The starting design is a nanobody (VHH) set against a PqqD family protein from Holdemanella, possibly one domain of it.

Target: MKLKDNFITHMSNGEQILVDVSGEFSGLIRNNESAARIVDCLKTETSVSKIVEQLSLEYEASNEELESAVKTVIDKLRSVGAIDE

Starting design: QVQLQESGGGLVQAGGSLRLSCAASGTIFNIEGMGWYRQAPGKEREFVATIFSSGSTKYADSVKGRFTISRDNAKNTVYLQMNSLKPEDTAVYYCAVRERTGSSPLSGRQYWGQGTQVTVSS

Structure prediction before any mutation:
Amino acid sequence: MKLKDNFITHMSNGEQILVDVSGEFSGLIRNNESAARIVDCLKTETSVSKIVEQLSLEYEASNEELESAVKTVIDKLRSVGAIDE
Amino acid sequence: QVQLQESGGGLVQAGGSLRLSCAASGTIFNIEGMGWYRQAPGKEREFVATIFSSGSTKYADSVKGRFTISRDNAKNTVYLQMNSLKPEDTAVYYCAVRERTGSSPLSGRQYWGQGTQVTVSS
């Protein structure tokens, strides 16, 4: 799975802003730093398990906590059509 | 306000060594970890190494066995010893410190340094 190319990220005031430049999704997505890190992992072809493995290097959290956070971000991105399966 | 200052970058020949330092000034409560990221021109910033408050260390596969992260708790300083340097290690190296601001490690704040250039010539 991967973030669609028309979804562009930008950092603003410590938050990540995600915008659909195609105009099909007309809202904004605001991500905190850990959610932003998950979105950044999705800029290349990946999986839930690969993202959790990478985050375990960067965050001292349980695999259960990491997996829950990753799935939450992915589910939100799917709901706005931002994921290429 | 927390400020991070990197030092120790420079130009080095392939096979050489550098030691990066990052001093944190200001007050940070509940430090979760301190670490290093790098960004080469035209590429995304990538993880290099982290040392957690527990003392546990983690490394990117590309640097395992060549780089060593360490910390001086008394000085709030993190170090990166870089040995056996390769041209592909050429990047701006950023210090990062993560503060826990909530009940989850994932709700923390990350502070960034301004970066130090490392250039490895062949």
């Amino acid at each position: 799975m991967k973030l669609k190319d028309n979804f562009i990220t930008h950092m603003s005031n410590g938050e990540q802003i995600l915008v659909d430049v195609s105009g099909e999704f007309s809202g904004l997505i605001r991500n905190n730093e850990s959610a932003a890190r998950i979105v950044d992992c999705l800029k290349t072809e990946t999986s839930v398990s690969k993202i959790v493995e990478q985050l375990s290097l960067e965050y001292e959290a349980s695999n259960e906590e990491l997996e829950s956070a990753v799935k939450t971000v992915i589910d939100k991105l799917r709901s706005v059509g931002a994921i290429d399966e | 306000q927390v400020q991070l200052q990197e030092s120790g970058g420079g130009l080095v020949q392939a096979g050489g060594s550098l030691r990066l330092s990052c001093a944190a000034s200001g007050t940070i409560f509940n430090i979760e970890g301190m670490g290093w990221y790098r960004q080469a021109p035209g590429k995304e910033r990538e993880f290099v190494a982290t040392i957690f408050s527990s003392g546990s260390t983690k490394y990117a596969d590309s640097v395992k066995g060549r780089f060593t992260i360490s910390r001086d708790n008394a000085k709030n300083t993190v170090y990166l010893q870089m040995n056996s340097l390769k041209p592909e290690d050429t990047a701006v190296y950023y210090c990062a410190v993560r503060e826990r601001t909530g009940s989850s490690p994932l709700s923390g704040r990350q502070y960034w340094g301004q970066g130090t250039q490392v250039t490895v010539s062949s």

Numbering runs sequentially along each chain. The binder's framework residues Tyr37 and Phe47, with Phe52, Ser54 and Lys58 of CDR2, cover target residues Leu57 to Glu60, where a helix turns into a loop. In CDR3, Arg98 and Pro105 meet that loop, Leu106 lies against target Ser34, Tyr59 and Leu66, and Gln110 reaches target Glu33. Every structure and effect on binding here is computed, and none is measured. Mutations are always in the binder, and each variant is built on the working design, the best so far.

Q: How would a binder carrying Gly33Asn fare against the starting design?

A: Likely better. This CDR1 glycine has no steady contact, and asparagine only grazes target Glu58. Binder Arg98, however, gains a salt bridge to target Glu33, so the benefit may be indirect. This becomes the working design.

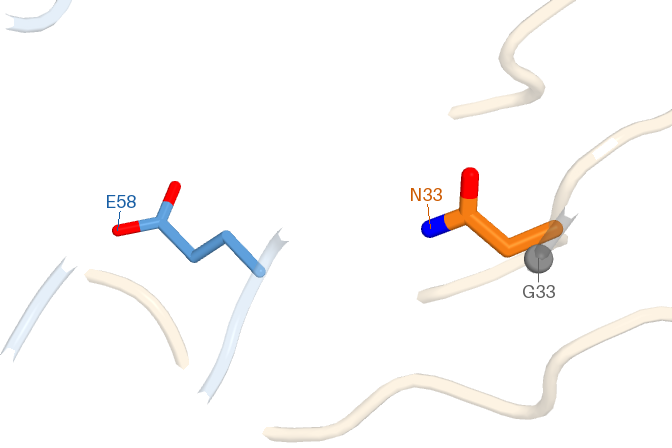
Gly33Asn beside target Glu58, with the old side chain gray, the new one orange and target residues blue. Here and below, any dashes link polar atoms that lie close in one sampled model; the description keeps to bonds found in a majority of the models.

Q: Is Pro105Ser with Gln110Ile a neutral change?

A: No, it is predicted to be beneficial. In CDR3, proline rests against target Glu60 and Ala61, whereas serine hydrogen-bonds to the Glu60 backbone. Isoleucine lies against target Glu33, as glutamine does. Either mutation could be responsible, and both are kept.

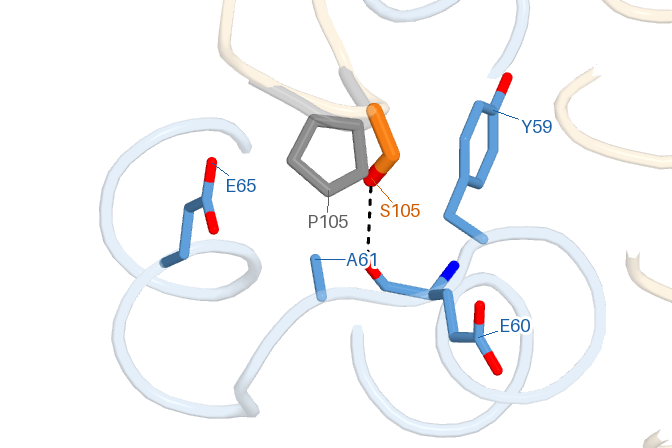
Pro105Ser with target Tyr59, Glu60, Ala61 and Glu65.

Q: Does Tyr59Met with Ser104Asn affect binding?

A: It seems to: predicted binding weakens sharply. Either residue at CDR2 position 59 only brushes target Leu57. In CDR3, asparagine loses serine's hydrogen bond to target Glu65, and binder Ser54 loses its bond to target Glu60. These losses may outweigh a new salt bridge from binder Glu44 to target Lys43.

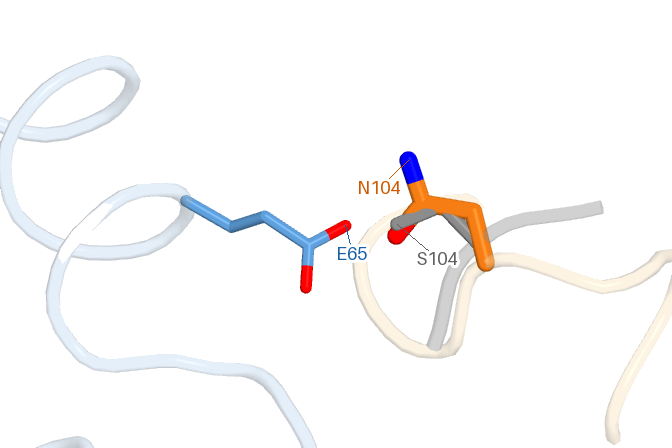
Ser104Asn with target Glu65.

Q: Does Arg98Lys raise binding?

A: No, it is predicted to lower it greatly. Lysine keeps arginine's contact with target Tyr59 and hydrogen bond to the target Glu58 backbone, but loses the salt bridge to target Glu33. Binder Ser54 also releases target Glu60. Charge alone seems insufficient without arginine's longer reach and broad guanidinium group.

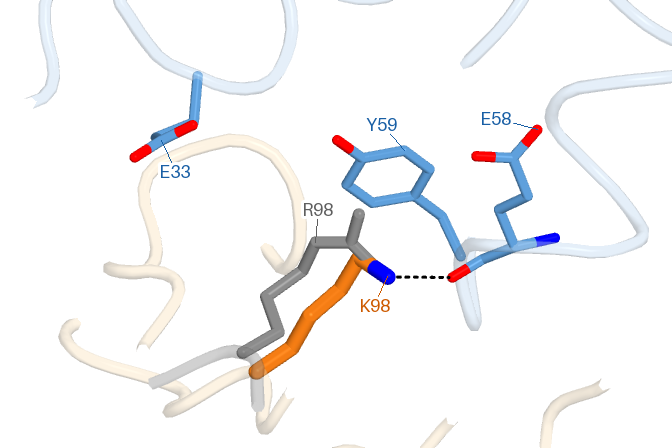
Arg98Lys with target Glu33, Glu58 and Tyr59.

Q: Would you expect Gly108Lys to loosen the binder's hold?

A: Yes, the modelled hold loosens greatly. This CDR3 glycine skims target Glu33, yet lysine finds no steady partner. Despite new polar contacts elsewhere, binder Ser105 loses its bond to the target Glu60 backbone and binder Leu106 stops packing against target Ser34. The long side chain may disturb the loop.

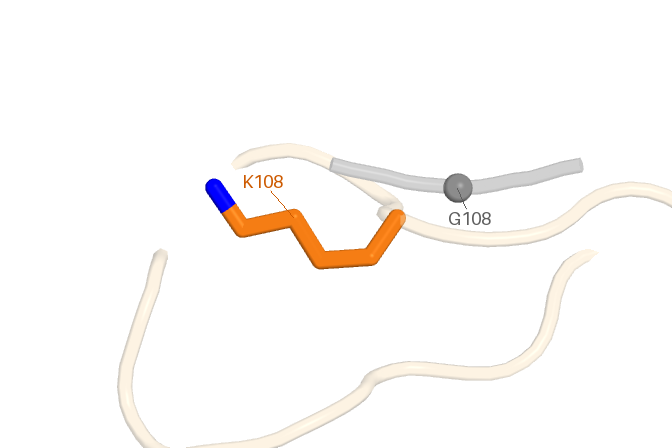
Gly108Lys, with no target residue close enough to draw.

Q: True or false: Asn30Ser with Ile110Gln would outperform the working design?

A: False, it is predicted to underperform. Neither residue at CDR1 position 30 has a steady contact, and both isoleucine and glutamine at 110 lie against target Glu33. The contacts leave the decline unexplained.

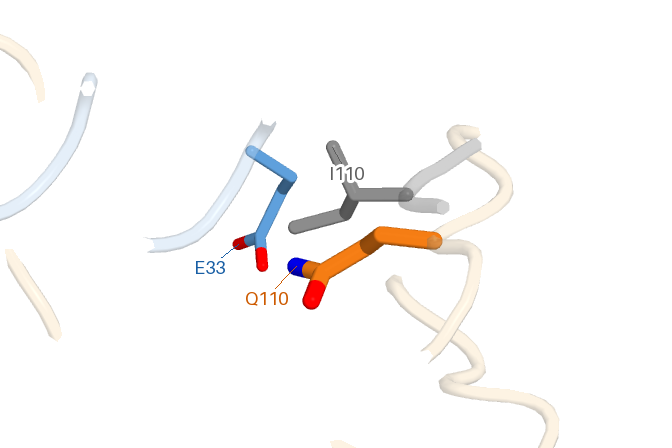
Ile110Gln with target Glu33.

Q: How would a binder carrying Glu32Leu and Thr57Ile fare?

A: Likely better than the working design. Binder Glu32 in CDR1 sits near target Glu60, and leucine removes that pairing of like charges without adding a steady contact. CDR2 position 57 has none before or after. Relief of repulsion is plausible but not isolated, and binder Asn33 loses a hydrogen bond to the target Glu58 backbone. Both mutations are kept.

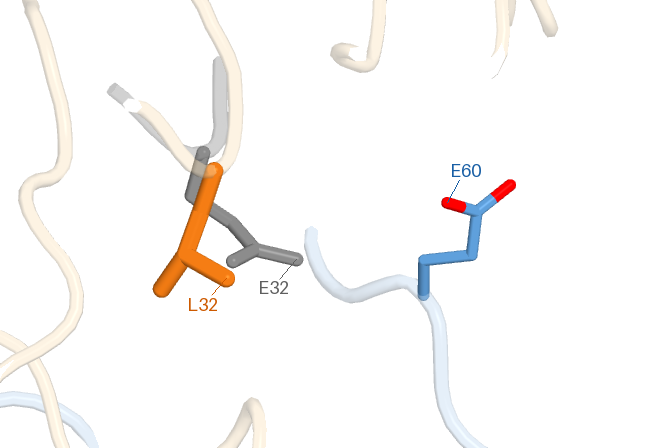
Glu32Leu with target Glu60.

Q: Is Asn30Ser alone a neutral change?

A: Yes, it is predicted to be neutral, and it is not kept. Position 30 still has no steady contact, though binder Arg98 gains a hydrogen bond to target Tyr59. This suggests that Ile110Gln caused the earlier decline.

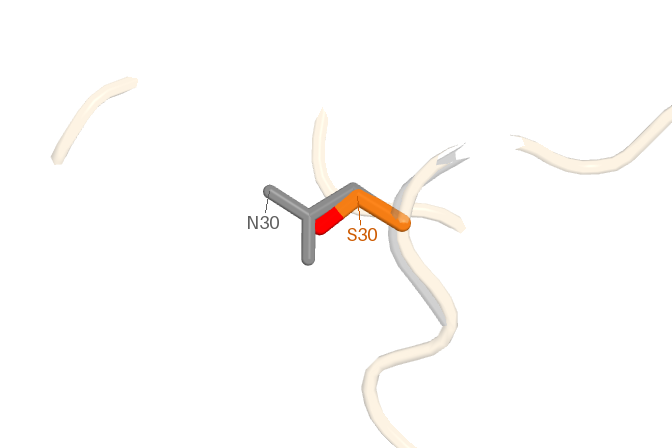
Asn30Ser, with no target residue close enough to draw.

Q: Does Phe52His with Lys58Tyr affect binding?

A: It seems to: computed binding falls steeply, and the binder shifts. In CDR2, histidine keeps phenylalanine's contacts with target Tyr59 and Glu60 but loses Glu58. Tyrosine trades lysine's contact with target Leu57 for Glu53, Ser56 and Asn63. The smaller, more polar ring at 52 or the bulkier residue at 58 could be responsible.

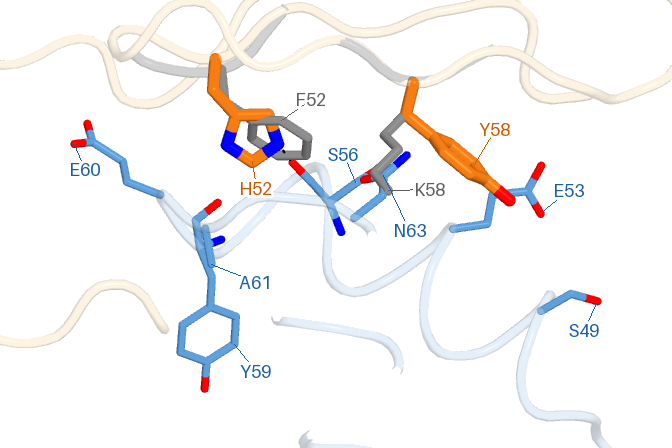
Phe52His and Lys58Tyr, with the old binder laid onto the new pose, near target Ser49, Glu53, Ser56, Tyr59, Glu60, Ala61 and Asn63.

Q: Does Lys58Arg with Ile110Asp raise binding?

A: No, it is expected to lower it. Arginine rests on target Leu57 as lysine does. Aspartate makes a backbone hydrogen bond to target Glu33 but brings a negative charge beside it, and binder Arg98 loses its salt bridge there. Repulsion is a likely contributor.

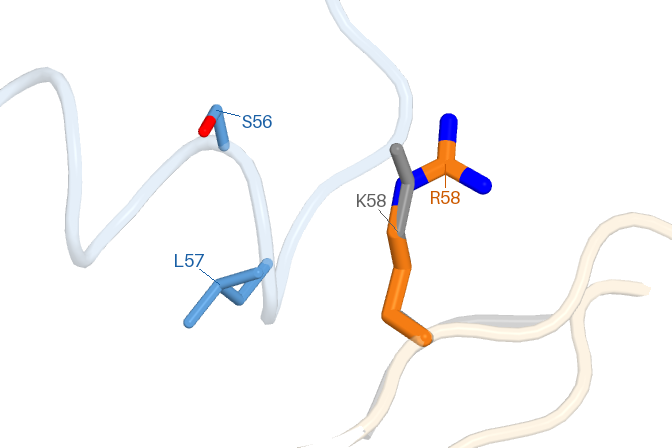
Lys58Arg with target Ser56 and Leu57.

Q: Would you expect Arg98Phe with Ser105Gly to loosen the hold?

A: Yes, the predicted hold loosens drastically, and no reliable binding position emerges. Phenylalanine cannot make arginine's salt bridge to target Glu33. Glycine replaces a serine bonded to the target Glu60 backbone and may make CDR3 floppier. Their effects cannot be separated.

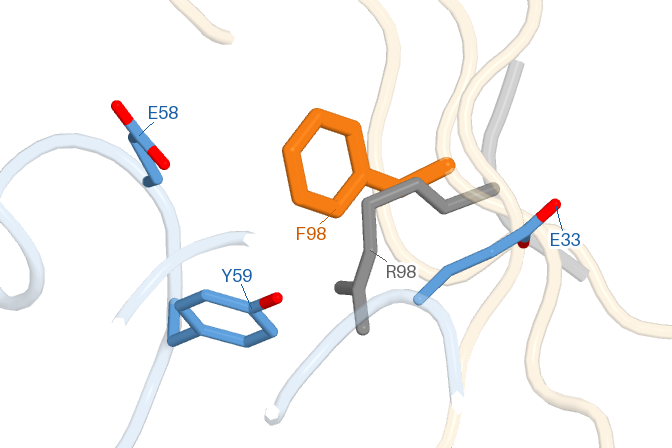
Arg98Phe with target Glu33, Glu58 and Tyr59.

Q: True or false: Ser105Asn with Gly108Thr would outperform the working design?

A: False, the two are predicted to tie. Asparagine preserves the hydrogen bond to the target Glu60 backbone, and threonine turns glycine's faint contact with target Glu33 into a hydrogen bond. Compact polar residues seem tolerated here, but the working design stays.

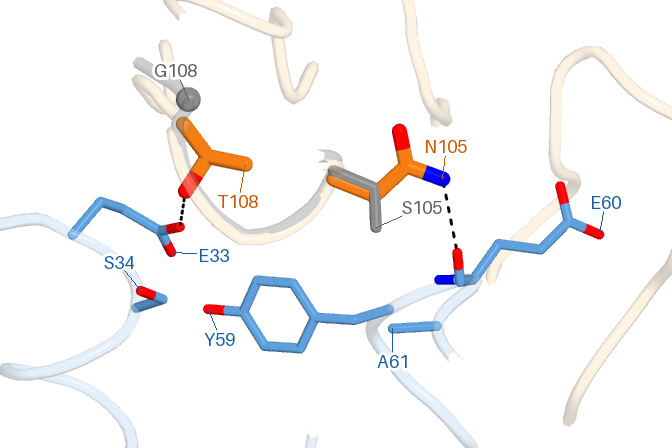
Ser105Asn and Gly108Thr with target Glu33, Ser34, Tyr59, Glu60 and Ala61.

Q: How would a binder carrying Phe52Ala and Arg98Ala fare?

A: Likely far worse, and its placement becomes uncertain. The mutations remove both the ring covering target Glu58, Tyr59 and Glu60 and the salt bridge to target Glu33. Alanine is probably too short for either role.

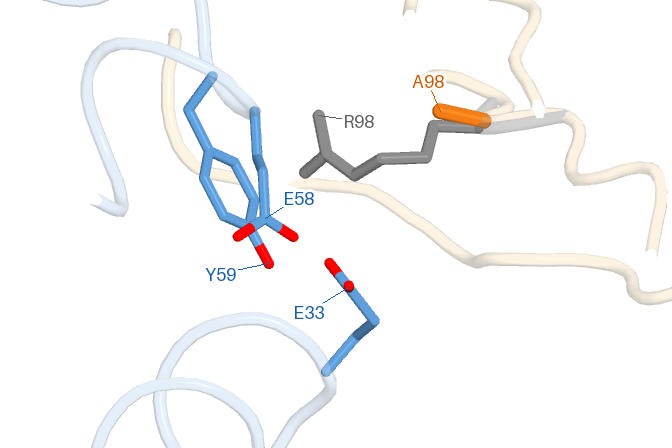
Arg98Ala, laid onto the earlier design's pose, with target Glu33, Glu58 and Tyr59.

Q: Is Tyr59Ile with Gly108Arg a neutral change?

A: No, it is predicted to be highly detrimental, leaving no trustworthy model of the complex. Binder Tyr59 and Gly108 only graze target Leu57 and Glu33, respectively, so lost contacts explain little. The result echoes Gly108Lys, but both variants replacing binder Tyr59 also fare badly, so either mutation may matter.

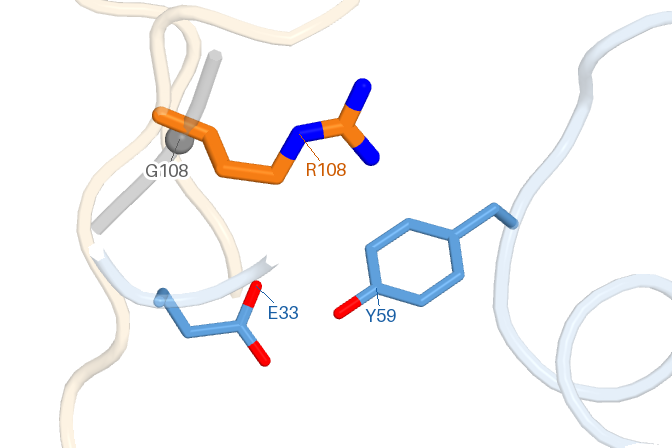
Gly108Arg with target Glu33 and Tyr59.

Q: Does Thr50Glu affect binding?

A: It seems to: predicted binding weakens severely, with no dependable docking position. This CDR2 threonine lightly touches target Leu57. Glutamate would put a larger, negative side chain near target Glu58, so crowding or repulsion may be the cause.

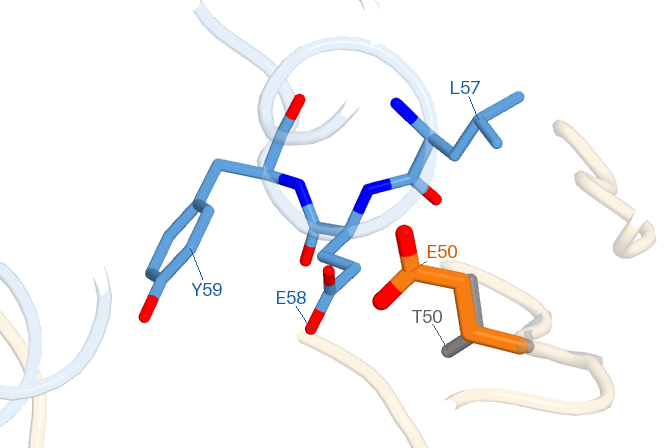
Thr50Glu, laid onto the earlier design's pose, with target Leu57, Glu58 and Tyr59.

Q: Does Ser56His with Ser105Val raise binding?

A: No, computed binding is flat. In CDR2, histidine hydrogen-bonds to target Glu60, which serine only brushes. Valine gives up the bond to that residue's backbone and leans on target Ala61, while binder Arg98 gains a salt bridge to target Glu58. Gains and losses may cancel, and neither mutation is kept.

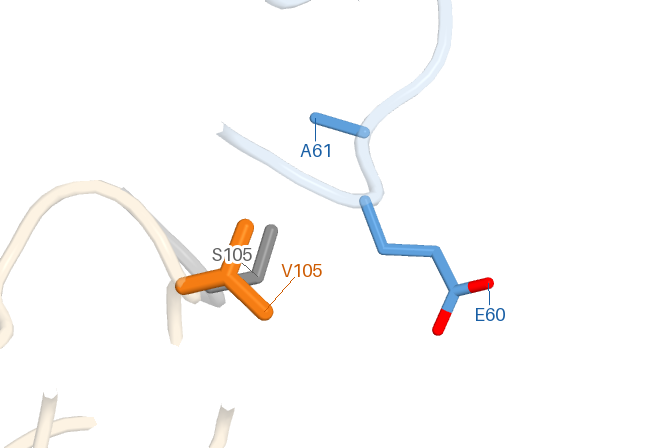
Ser105Val with target Glu60 and Ala61.

Q: Would you expect Arg98Tyr to loosen the hold?

A: Yes, the modelled hold loosens greatly. Tyrosine still lies against target Tyr59 but loses both the packing and the salt bridge with target Glu33. An uncharged ring apparently cannot replace arginine.

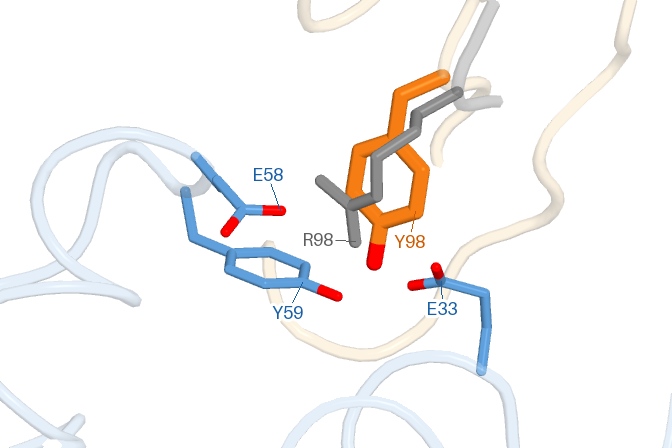
Arg98Tyr with target Glu33, Glu58 and Tyr59.

The best design overall carries Glu32Leu, Gly33Asn, Thr57Ile, Pro105Ser and Gln110Ile. It is predicted to bind far better than the starting design, with a confidently modelled interface.

Final design: QVQLQESGGGLVQAGGSLRLSCAASGTIFNILNMGWYRQAPGKEREFVATIFSSGSIKYADSVKGRFTISRDNAKNTVYLQMNSLKPEDTAVYYCAVRERTGSSSLSGRIYWGQGTQVTVSS

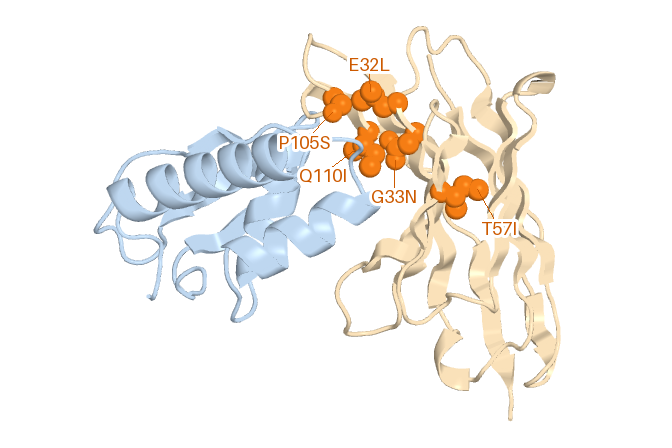
The final complex, with the target pale blue, the binder pale orange and side chains that differ from the start as orange spheres.

Against this acidic patch, the predictions most clearly favor arginine at binder position 98, paired with target Glu33 and resting on target Tyr59. Every variant replacing it fares far worse. They also favor keeping Phe52 across target residues 58 to 60, though it is never changed alone. Binder Tyr37, Phe47, Ser54 and Leu106 supply further packing and hydrogen bonds, but no variant tests them.

At the binder's edges, the predictions favor isoleucine at 110, asparagine over glycine at 33, and glycine or perhaps threonine at 108. Position 105 appears to accept serine, asparagine or valine. They argue against acidic side chains at binder positions 32, 50 and 110, near the target's glutamates, and against long positive ones at 108. Even residues with little contact, such as binder Thr50 and Tyr59, appear best left alone.